Scientist: The target is a nuclear transport factor 2 family protein from a Deltaproteobacteria bacterium: MSAHEELKRATDQILAAASKGDFGPLVTALDDEVEVFSEDVPYRFDGRESYLAFLQIAAAGAESTTISFHQSSCRAISETTGVINSYHRLAATPKGGGMPRVQCGRTTLVLAKRGSQWKIVSAHFSPLPKE

The starting binder is an antibody Fv: VH: QVQLQQSGADLVRPGASVKLSCTASGFTFKDYSMHWVKQRPEQGLEWIGRILPDNGKTKYAPKFQDKATLTADTSSNTAYLQLSSLTSEDTAVYYCGRNYFLDSWGQGTTLTVSS VL: DIVMTQSQKLMSTSVGDRVSITCKASQIIGYQLAWYQQKPGQSPKPLIYLASKRFTGVPDRFTGSGSGTDFTLTINNVQSDDLADYFCLQLDSFPFTFGAGTKLELK

Predicted complex (target, then binder):
């Protein structure tokens, strides 16, 4: 299996699960030293533990959360490095009911192959410009 | 509701070992790091270490490296702090805390080391 | 280890005042700073994480600010229920380290 095919398989699993509200594959794929720019805070997260803890606090305010990805591109730049670019749509239903909140944006993931596994080493989430 | 219920106060002799417990409810225990903090009036709050319950991986503050052992049992949703070779310096209140940001704290366990 | 300095050990105030509690790190920690409140006989209660974000349920009269090495917890319109010890905690590097605390009391 080529590096491109491996990378695409690994990332397709992550993205498909997230679209159904299952973030387990994403969490498993985060490198211990991942760096993340999130839409929700102005500051970079340094490391898996701090980013995961932030996500867990943020998720506690929602009944459900899903993220769908659209027009994804997958590029294996080398045998061990790959980049995913996509548009995302985050939908979160508040606790207690009401209209889901929808946020659309752009996603870049950088992955590195660690042994036999592709790990997310950098992620960038930014909002779409408003009209 | 997130809860961390710690074991009751304990009185132990110097040189002994003790195992303090912290039982979690209201969240998926294996998905959250568990931290331990020591508090003494004159020395304040000291971070002891943390454990990742899903794989057992630990980090310790250097001063507790040879004093403390952290374990976790996902079947009972319980984190443990074992303290060995107890001395009067180990007399303190011990807290467990959930997650990287310590967003939930147990009620504390008072440990007294006395002859 | 990163040393967290809370230069004021005791601060006296009145109900309705604004109080600022400071915390200084011995090296740059970015925004990896949390604040906790502790009353006698109780466990610490979380107030602020990432220097400025409130934990769920924390009143908005508590605000955190700062980055790098210098951080401030501001309590607007102090209430009698706010009389407690306040600790900062750096979460940038292991071992995590606490400030020595600032006690807030009424005049």
């Amino acid at each position: 299996m080529s590096a491109h095919e491996e990378l695409k398989r690994a990332t397709d699993q992550i993205l498909a699960a997230a679209s159904k509200g299952d973030f387990g594959p994403l969490v498993t794929a985060l490198d211990d030293e991942v760096e993340v720019f999130s839409e929700d805070v102005p500051y970079r997260f340094d490391g898996r533990e701090s980013y995961l803890a932030f996500l867990q606090i943020a998720a506690a305010g929602a009944e459900s959360t899903t993220i769908s990805f659209h027009q994804s591109s997958c590029r294996a730049i080398s045998e061990t490095t790959g980049v995913i670019n996509s548009y995302h749509r985050l939908a979160a239903t508040p606790k207690g009911g009401g209209m889901p909140r929808v946020q659309c944006g752009r996603t870049t993931l950088v992955l590195a192959k660690r042994g036999s596994q592709w790990k997310i080493v950098s992620a960038h989430f930014s909002p779409l410009p408003k009209e | 509701q997130v809860q961390l219920q710690q074991s009751g106060a304990d009185l132990v002799r110097p040189g002994a070992s003790v195992k303090l417990s912290c039982t979690a409810s209201g969240f998926t225990f294996k998905d959250y790091s568990m931290h331990w903090v020591k508090q003494r009036p004159e020395q304040g709050l000291e971070w002891i270490g943390r454990i990742l319950p899903d794989n057992g991986k630990t980090k310790y503050a250097p001063k507790f490296q040879d004093k403390a052992t952290l374990t976790a049992d996902t079947s009972s949703n319980t984190a443990y702090l074992q303290l060995s070779s107890l001395t009067s310096e180990d007399t303190a209140v011990y807290y467990c805390g959930r997650n990287y940001f310590l967003d939930s704290w147990g009620q504390g366990t008072t440990l007294t080391v006395s002859s | 280890d990163i040393v967290m300095t809370q230069s004021q050990k005791l601060m006296s105030t009145s109900v309705g005042d604004r109080v600022s509690i400071t915390c200084k790190a011995s090296q740059i920690i970015g925004y990896q700073l949390a604040w906790y409140q502790q009353k006698p006989g109780q466990s610490p209660k979380p107030l602020i994480y990432l220097a400025s974000k409130r934990f769920t349920g924390v009143p908005d009269r508590f605000t955190g600010s700062g980055s790098g090495t210098d951080f401030t917890l501001t309590i607007n319109n102090v209430q009698s229920d706010d009389l407690a010890d306040y600790f900062c905690l750096q979460l940038d590097s292991f071992p995590f380290t606490f400030g020595a605390g600032t006690k807030l009391e009424l005049k």

Where do they meet?

Colleague: At a helical patch and its neighbouring loops. None of these binders has been made or assayed, so every structure and outcome is a prediction. H: and L: mark the heavy and light chains, target residues have no prefix, and numbering is sequential along each chain.

H:Phe101 rests on hydrophobic Ala53, Phe54 and Ile57, with L:Tyr49 also against Ile57. H:Arg50 forms a salt bridge with Glu49, while H:Asp31, H:Tyr32 and H:Asn99 surround Gln56. The light chain also reaches the loop residues Val41, Tyr43 and Phe45.

Scientist: What does the first step, H:Y100R in CDR-H3, do?

Colleague: It is predicted to be harmless but brings no gain, so the starting design remains the current lead. The tyrosine lies against Glu49 and Ser50, the arginine against Ser50 and Ala53. Despite its positive charge, it forms no salt bridge with Glu49.

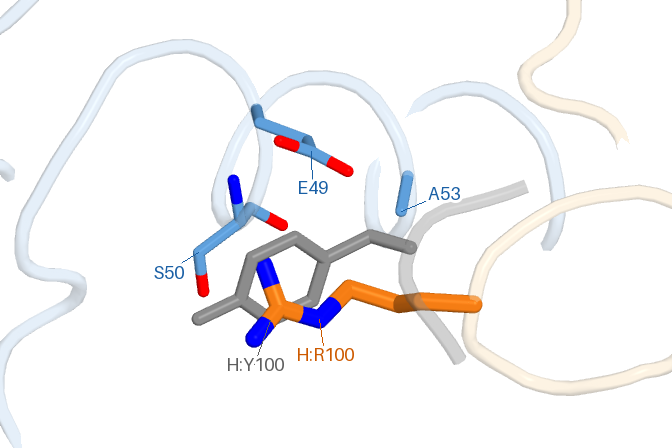
H:Y100R, with the old side chain in gray, the new one in orange, and target residues Glu49, Ser50 and Ala53 in blue. The close-ups each come from a single predicted structure, whose polar contacts are dashed; the text goes by what most predictions agree on, which may be fewer bonds.

Scientist: And L:D92K, in CDR-L3?

Colleague: Predicted affinity increases, and this becomes the current lead. The aspartate has no lasting partner on the target, whereas lysine forms a salt bridge with Asp46. A longer, positive side chain probably suits this acidic spot better than a short, negative one.

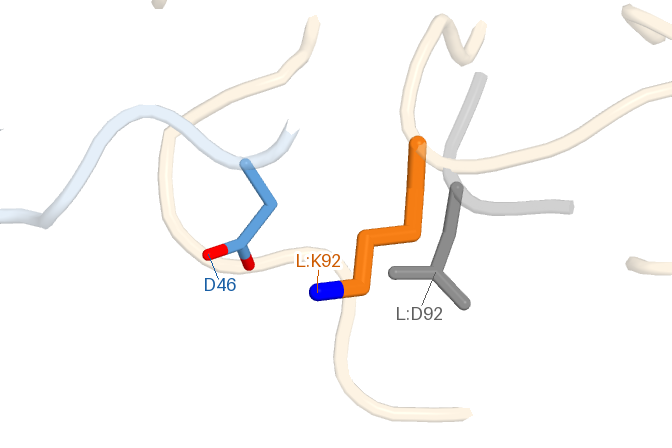
L:D92K beside target Asp46.

Scientist: What about H:F101E, in CDR-H3?

Colleague: It is predicted to be very harmful and is dropped. The phenylalanine covers Ala53, Phe54 and Ile57, but with glutamate the model cannot place the antibody reliably. Presumably, losing the ring and burying a charge against that hydrophobic patch costs too much.

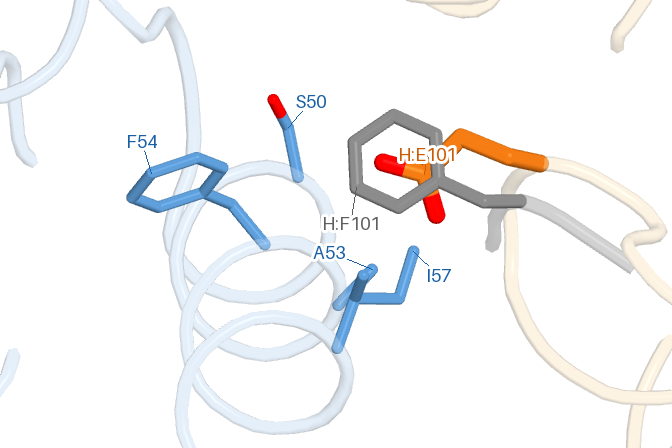
H:F101E with target Ser50, Ala53, Phe54 and Ile57.

Scientist: How does L:K53D fare in CDR-L2?

Colleague: By the model it is less likely to bind, so lysine stays. The lysine hydrogen-bonds to the Asp40 backbone and lies along Asp40, Val41 and Phe54, while aspartate only grazes Tyr43. It is probably too short, and its charge may be unwelcome near Asp40.

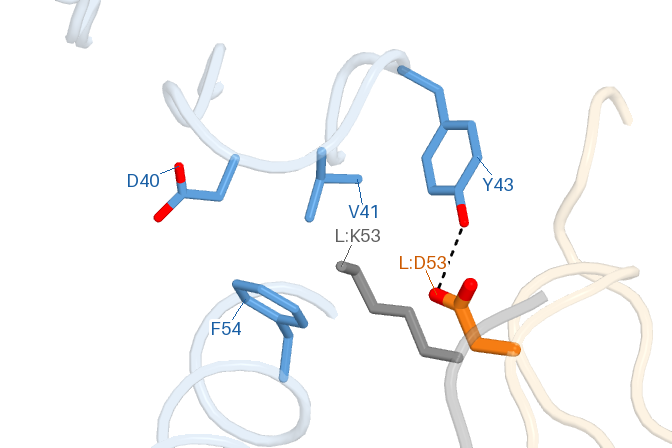
L:K53D with target Asp40, Val41, Tyr43 and Phe54.

Scientist: Suppose H:K57Y in CDR-H2 comes together with L:K92R in CDR-L3.

Colleague: Predicted affinity decreases, and neither is kept. H:Lys57 brushes Asp32, and tyrosine finds no stable contact there. At L:92, the salt bridge to Asp46 fades to a glancing touch, although arginine is also positive. That loss is a plausible cause, but the two effects cannot be separated.

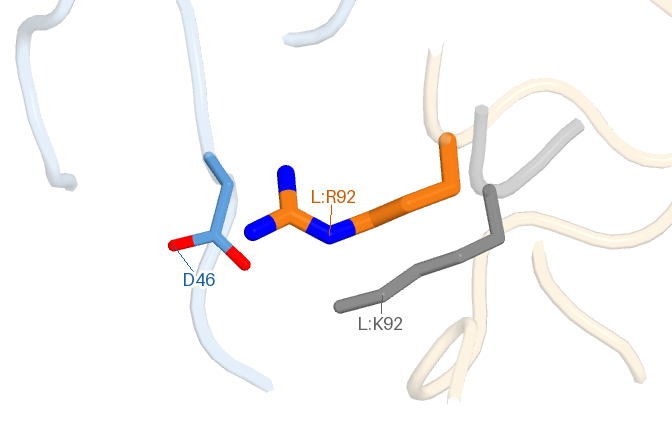
L:K92R beside target Asp46.

Scientist: What happens with the framework replacement L:Y49N?

Colleague: Predicted affinity decreases sharply, so tyrosine is retained. In the current lead its ring sits against Phe54 and Ile57. Asparagine hardly reaches Ile57, and L:Lys53 loses its Phe54 contact too. A small polar side chain apparently leaves this hydrophobic surface poorly covered.

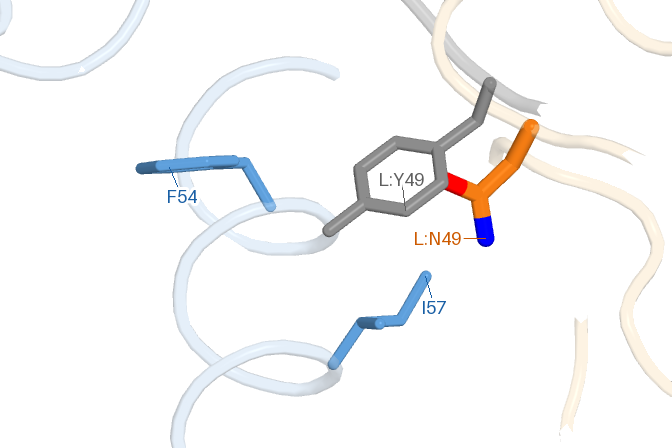
L:Y49N with target Phe54 and Ile57.

Scientist: And L:K53R, back in CDR-L2?

Colleague: It is predicted to be harmless, though it isn't adopted. Arginine keeps the hydrogen bond to the Asp40 backbone and the contacts with Val41 and Phe54, losing only the packing against Asp40. Set beside the aspartate result, this suggests the position favors a long, positive hydrogen-bond donor.

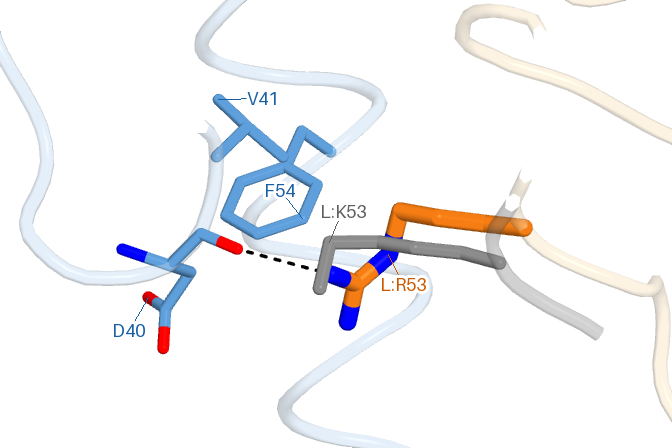
L:K53R with target Asp40, Val41 and Phe54.

Scientist: What does L:Y31F do in CDR-L1?

Colleague: Predicted affinity is about unchanged, and the current lead stands. Tyrosine touches Pro42 and Tyr43. Without the hydroxyl, the ring meets Val41, Tyr43, Arg44 and Phe45, and L:Ser67 gains a hydrogen bond to Tyr43. The contacts don't explain why this broader fit earns nothing.

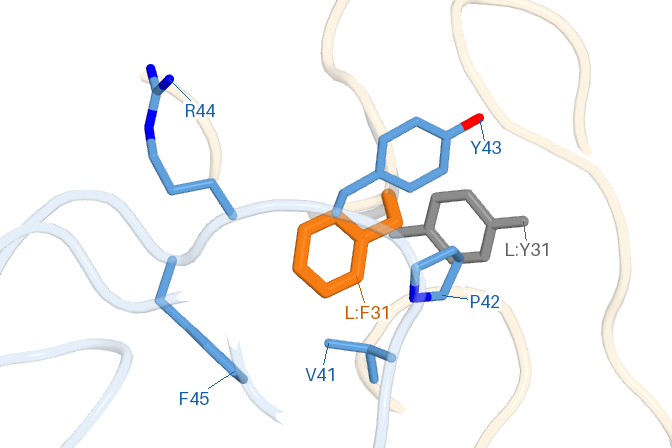
L:Y31F along the target loop from Val41 to Phe45.

Scientist: How about H:K57R, in CDR-H2?

Colleague: The model finds it about as likely to bind, so lysine remains. Arginine turns a faint contact with Asp32 into a salt bridge. At the edge of the interface, such a pair may barely repay the cost of displacing water from its charges.

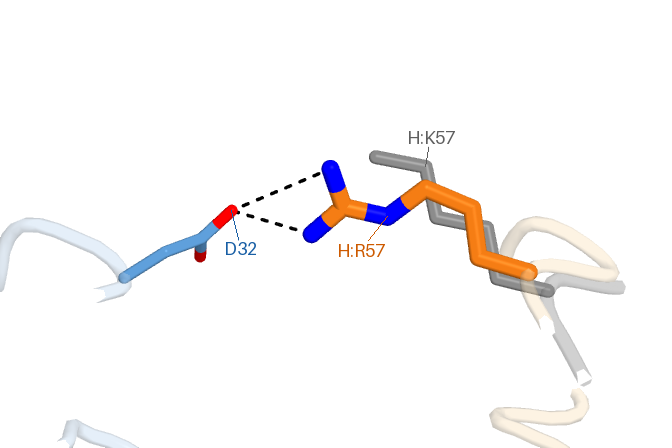
H:K57R beside target Asp32.

Scientist: And H:D31S, in CDR-H1?

Colleague: That is predicted to be harmless, and it isn't carried forward. Both residues hydrogen-bond to Gln56 through their own backbone, which probably explains why the side chain matters little in this step.

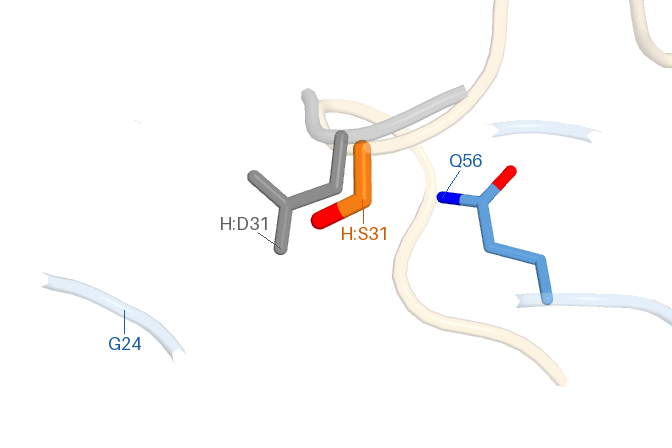
H:D31S with target Gly24 and Gln56.

Scientist: What comes of L:F94I, in CDR-L3?

Colleague: It is predicted to be helpful and joins the current lead. Phenylalanine only skims Glu49, and the smaller isoleucine has no consistent target contact. Elsewhere, H:Asp31 gains a hydrogen bond to the Gly24 backbone, while L:Lys92 loses its salt bridge with Asp46. The antibody may settle differently, but these contacts don't clearly account for the gain.

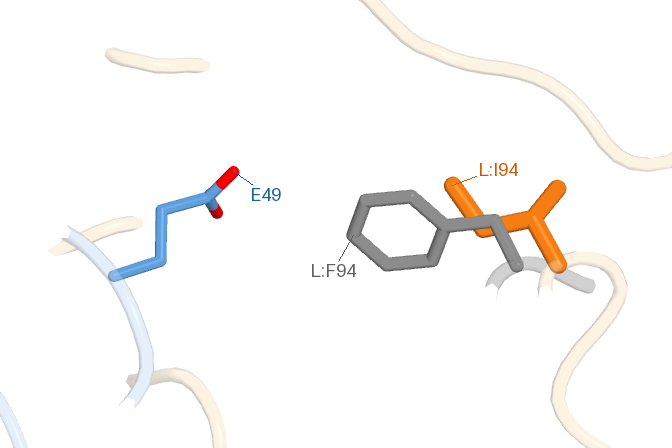
L:F94I beside target Glu49.

Scientist: What if H:D31G in CDR-H1 is paired with the reversal L:I94F?

Colleague: The pair is predicted to be harmful and is discarded. In the current lead, H:Asp31 hydrogen-bonds with Gly24 and Gln56 and touches Val27, though it sits near the similarly charged Asp22. Glycine merely brushes Val27, Leu52 and Gln56, and L:Phe94 again skims Glu49. Undoing the previous step probably contributes, so glycine's share is unclear.

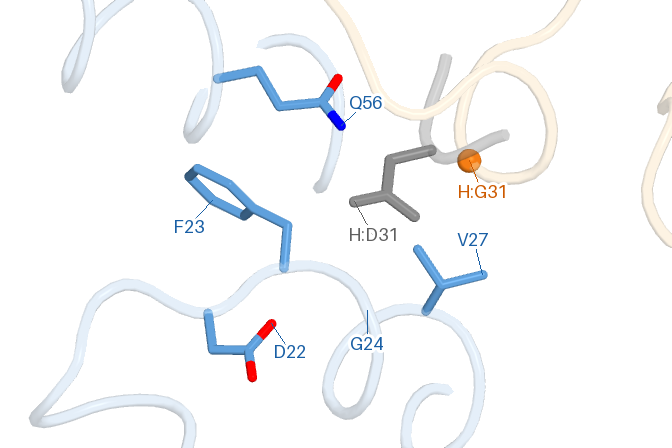
H:D31G with target Asp22, Phe23, Gly24, Val27 and Gln56.

Scientist: And next door in CDR-H1, H:Y32D?

Colleague: Predicted affinity decreases, so tyrosine stays. Its ring lies against Gln56, which aspartate scarcely reaches. H:Asp31 also loses its Gly24 and Val27 contacts, along with its closeness to Asp22, while H:Arg50 and H:Leu52 gain packing against Glu49. Those gains seemingly fail to offset the lost CDR-H1 contacts.

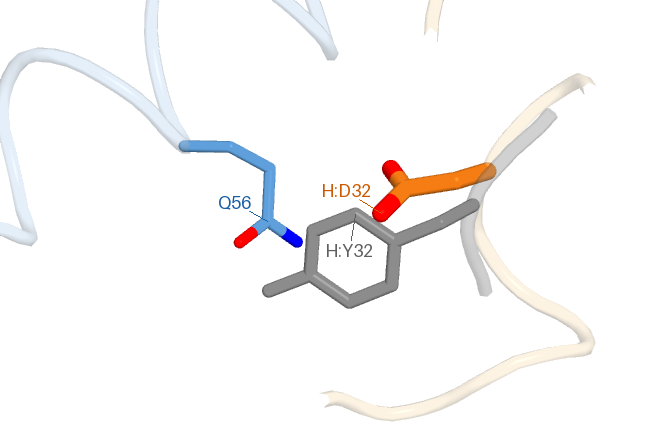
H:Y32D beside target Gln56.

Scientist: How do H:D103E in CDR-H3 and L:Y31H in CDR-L1 fare together?

Colleague: By the model this design is more likely to bind, and it becomes the current lead. H:Glu103 touches Ile57 as the aspartate does. L:His31 gives up Pro42, keeps Tyr43 and adds a hydrogen bond to the Arg44 backbone. L:Ser67 now rests against Tyr43 and hydrogen-bonds to it, the L:Lys92 bridge to Asp46 returns, and H:Asp31 leaves Asp22, Gly24 and Val27. A compact polar ring may fit the target loop better, but neither replacement can take sole credit.

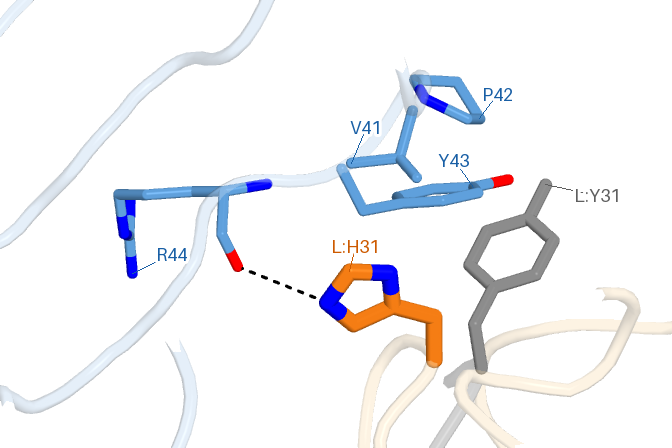
L:Y31H with target Val41, Pro42, Tyr43 and Arg44.

Scientist: What about H:Y100L in CDR-H3 with the reversal L:H31Y?

Colleague: That combination is predicted to be harmful, and neither is kept. Leucine contacts Ser50 and Ala53 in place of Glu49 and Ser50. L:Tyr31 regains Pro42 but lacks the Arg44 bond, while L:Ser67 loses Tyr43 and L:Lys92 its salt bridge. Contacts gained from H:Asn99 to Ala53 and from L:Lys53 to the Asp40 backbone apparently don't compensate. This fits a useful role for histidine, though leucine may also cost something.

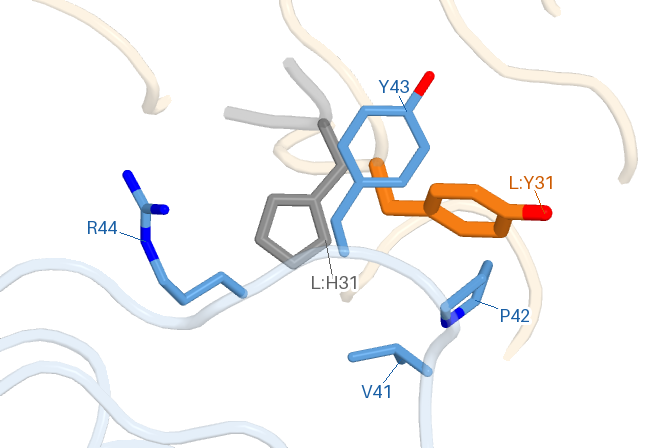
L:H31Y with target Val41, Pro42, Tyr43 and Arg44.

Scientist: What does H:E103V do in CDR-H3?

Colleague: It makes the antibody less likely to bind, by the model, so glutamate remains. Both side chains touch Ile57, and with valine, H:Asn99 and H:Tyr100 even gain contacts with Ala53. The contacts leave the decline unexplained, though a branched, uncharged residue might support the loop's shape less well.

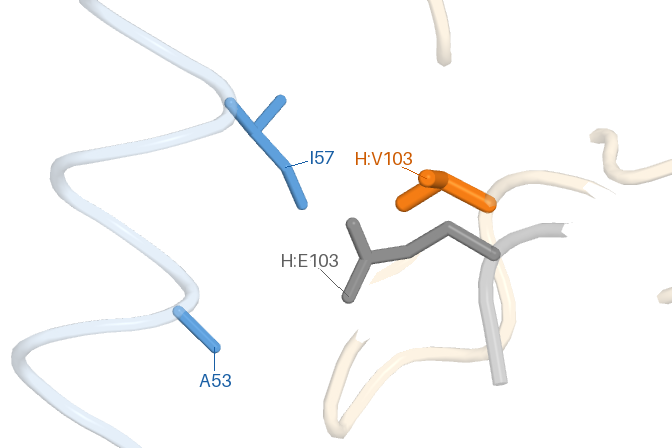
H:E103V with target Ala53 and Ile57.

Scientist: And H:Y32M, in CDR-H1?

Colleague: Predicted affinity holds roughly steady, and the current lead is unchanged. Methionine lies against Gln56 as tyrosine does. Given the aspartate result, this position seems to need reach and nonpolar surface more than an aromatic ring.

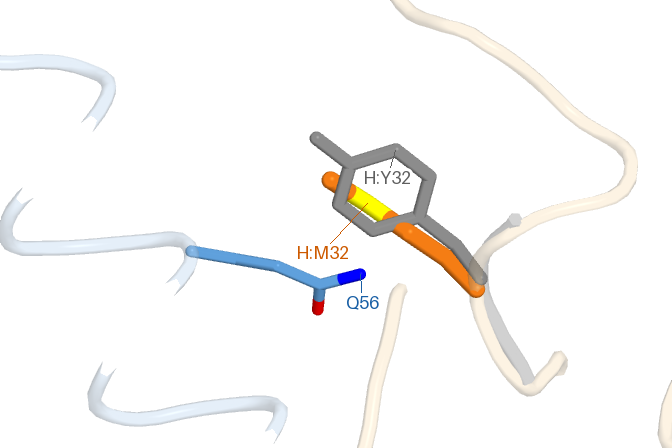
H:Y32M beside target Gln56.

Scientist: Which design is best overall?

Colleague: The one carrying H:D103E, L:Y31H, L:D92K and L:F94I. By the model it is far more likely to bind than the start, and its interface is confidently predicted. Its sequence is: VH: QVQLQQSGADLVRPGASVKLSCTASGFTFKDYSMHWVKQRPEQGLEWIGRILPDNGKTKYAPKFQDKATLTADTSSNTAYLQLSSLTSEDTAVYYCGRNYFLESWGQGTTLTVSS VL: DIVMTQSQKLMSTSVGDRVSITCKASQIIGHQLAWYQQKPGQSPKPLIYLASKRFTGVPDRFTGSGSGTDFTLTINNVQSDDLADYFCLQLKSIPFTFGAGTKLELK

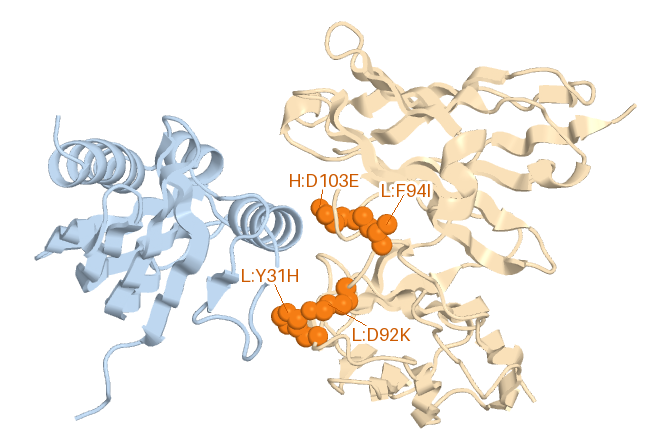
The final complex, with the target in pale blue, the binder in pale orange, and side chains that differ from the start as orange spheres.

Scientist: So what does this target want from a binder?

Colleague: Above all, the predictions favor large hydrophobic side chains over Ala53, Phe54 and Ile57, supplied here by H:Phe101 and L:Tyr49. At Gln56, they favor tyrosine or methionine at H:32, alongside hydrogen bonds from H:Asn99 and the H:31 backbone.

Around that core, they favor long, positive side chains near the target's acids: lysine at L:92 for Asp46, and lysine or arginine at L:53 near Asp40. H:Arg50 pairs with Glu49, though no step varies it. Isoleucine is preferred to phenylalanine at L:94, and histidine at L:31, bonding to the Arg44 backbone, is favored together with glutamate at H:103.

They argue against acidic residues at H:101, H:32 and L:53, a small polar residue at L:49, and valine at H:103. They also caution against judging a replacement by its new contacts alone, since an added salt bridge or broader packing can leave predicted affinity where it is.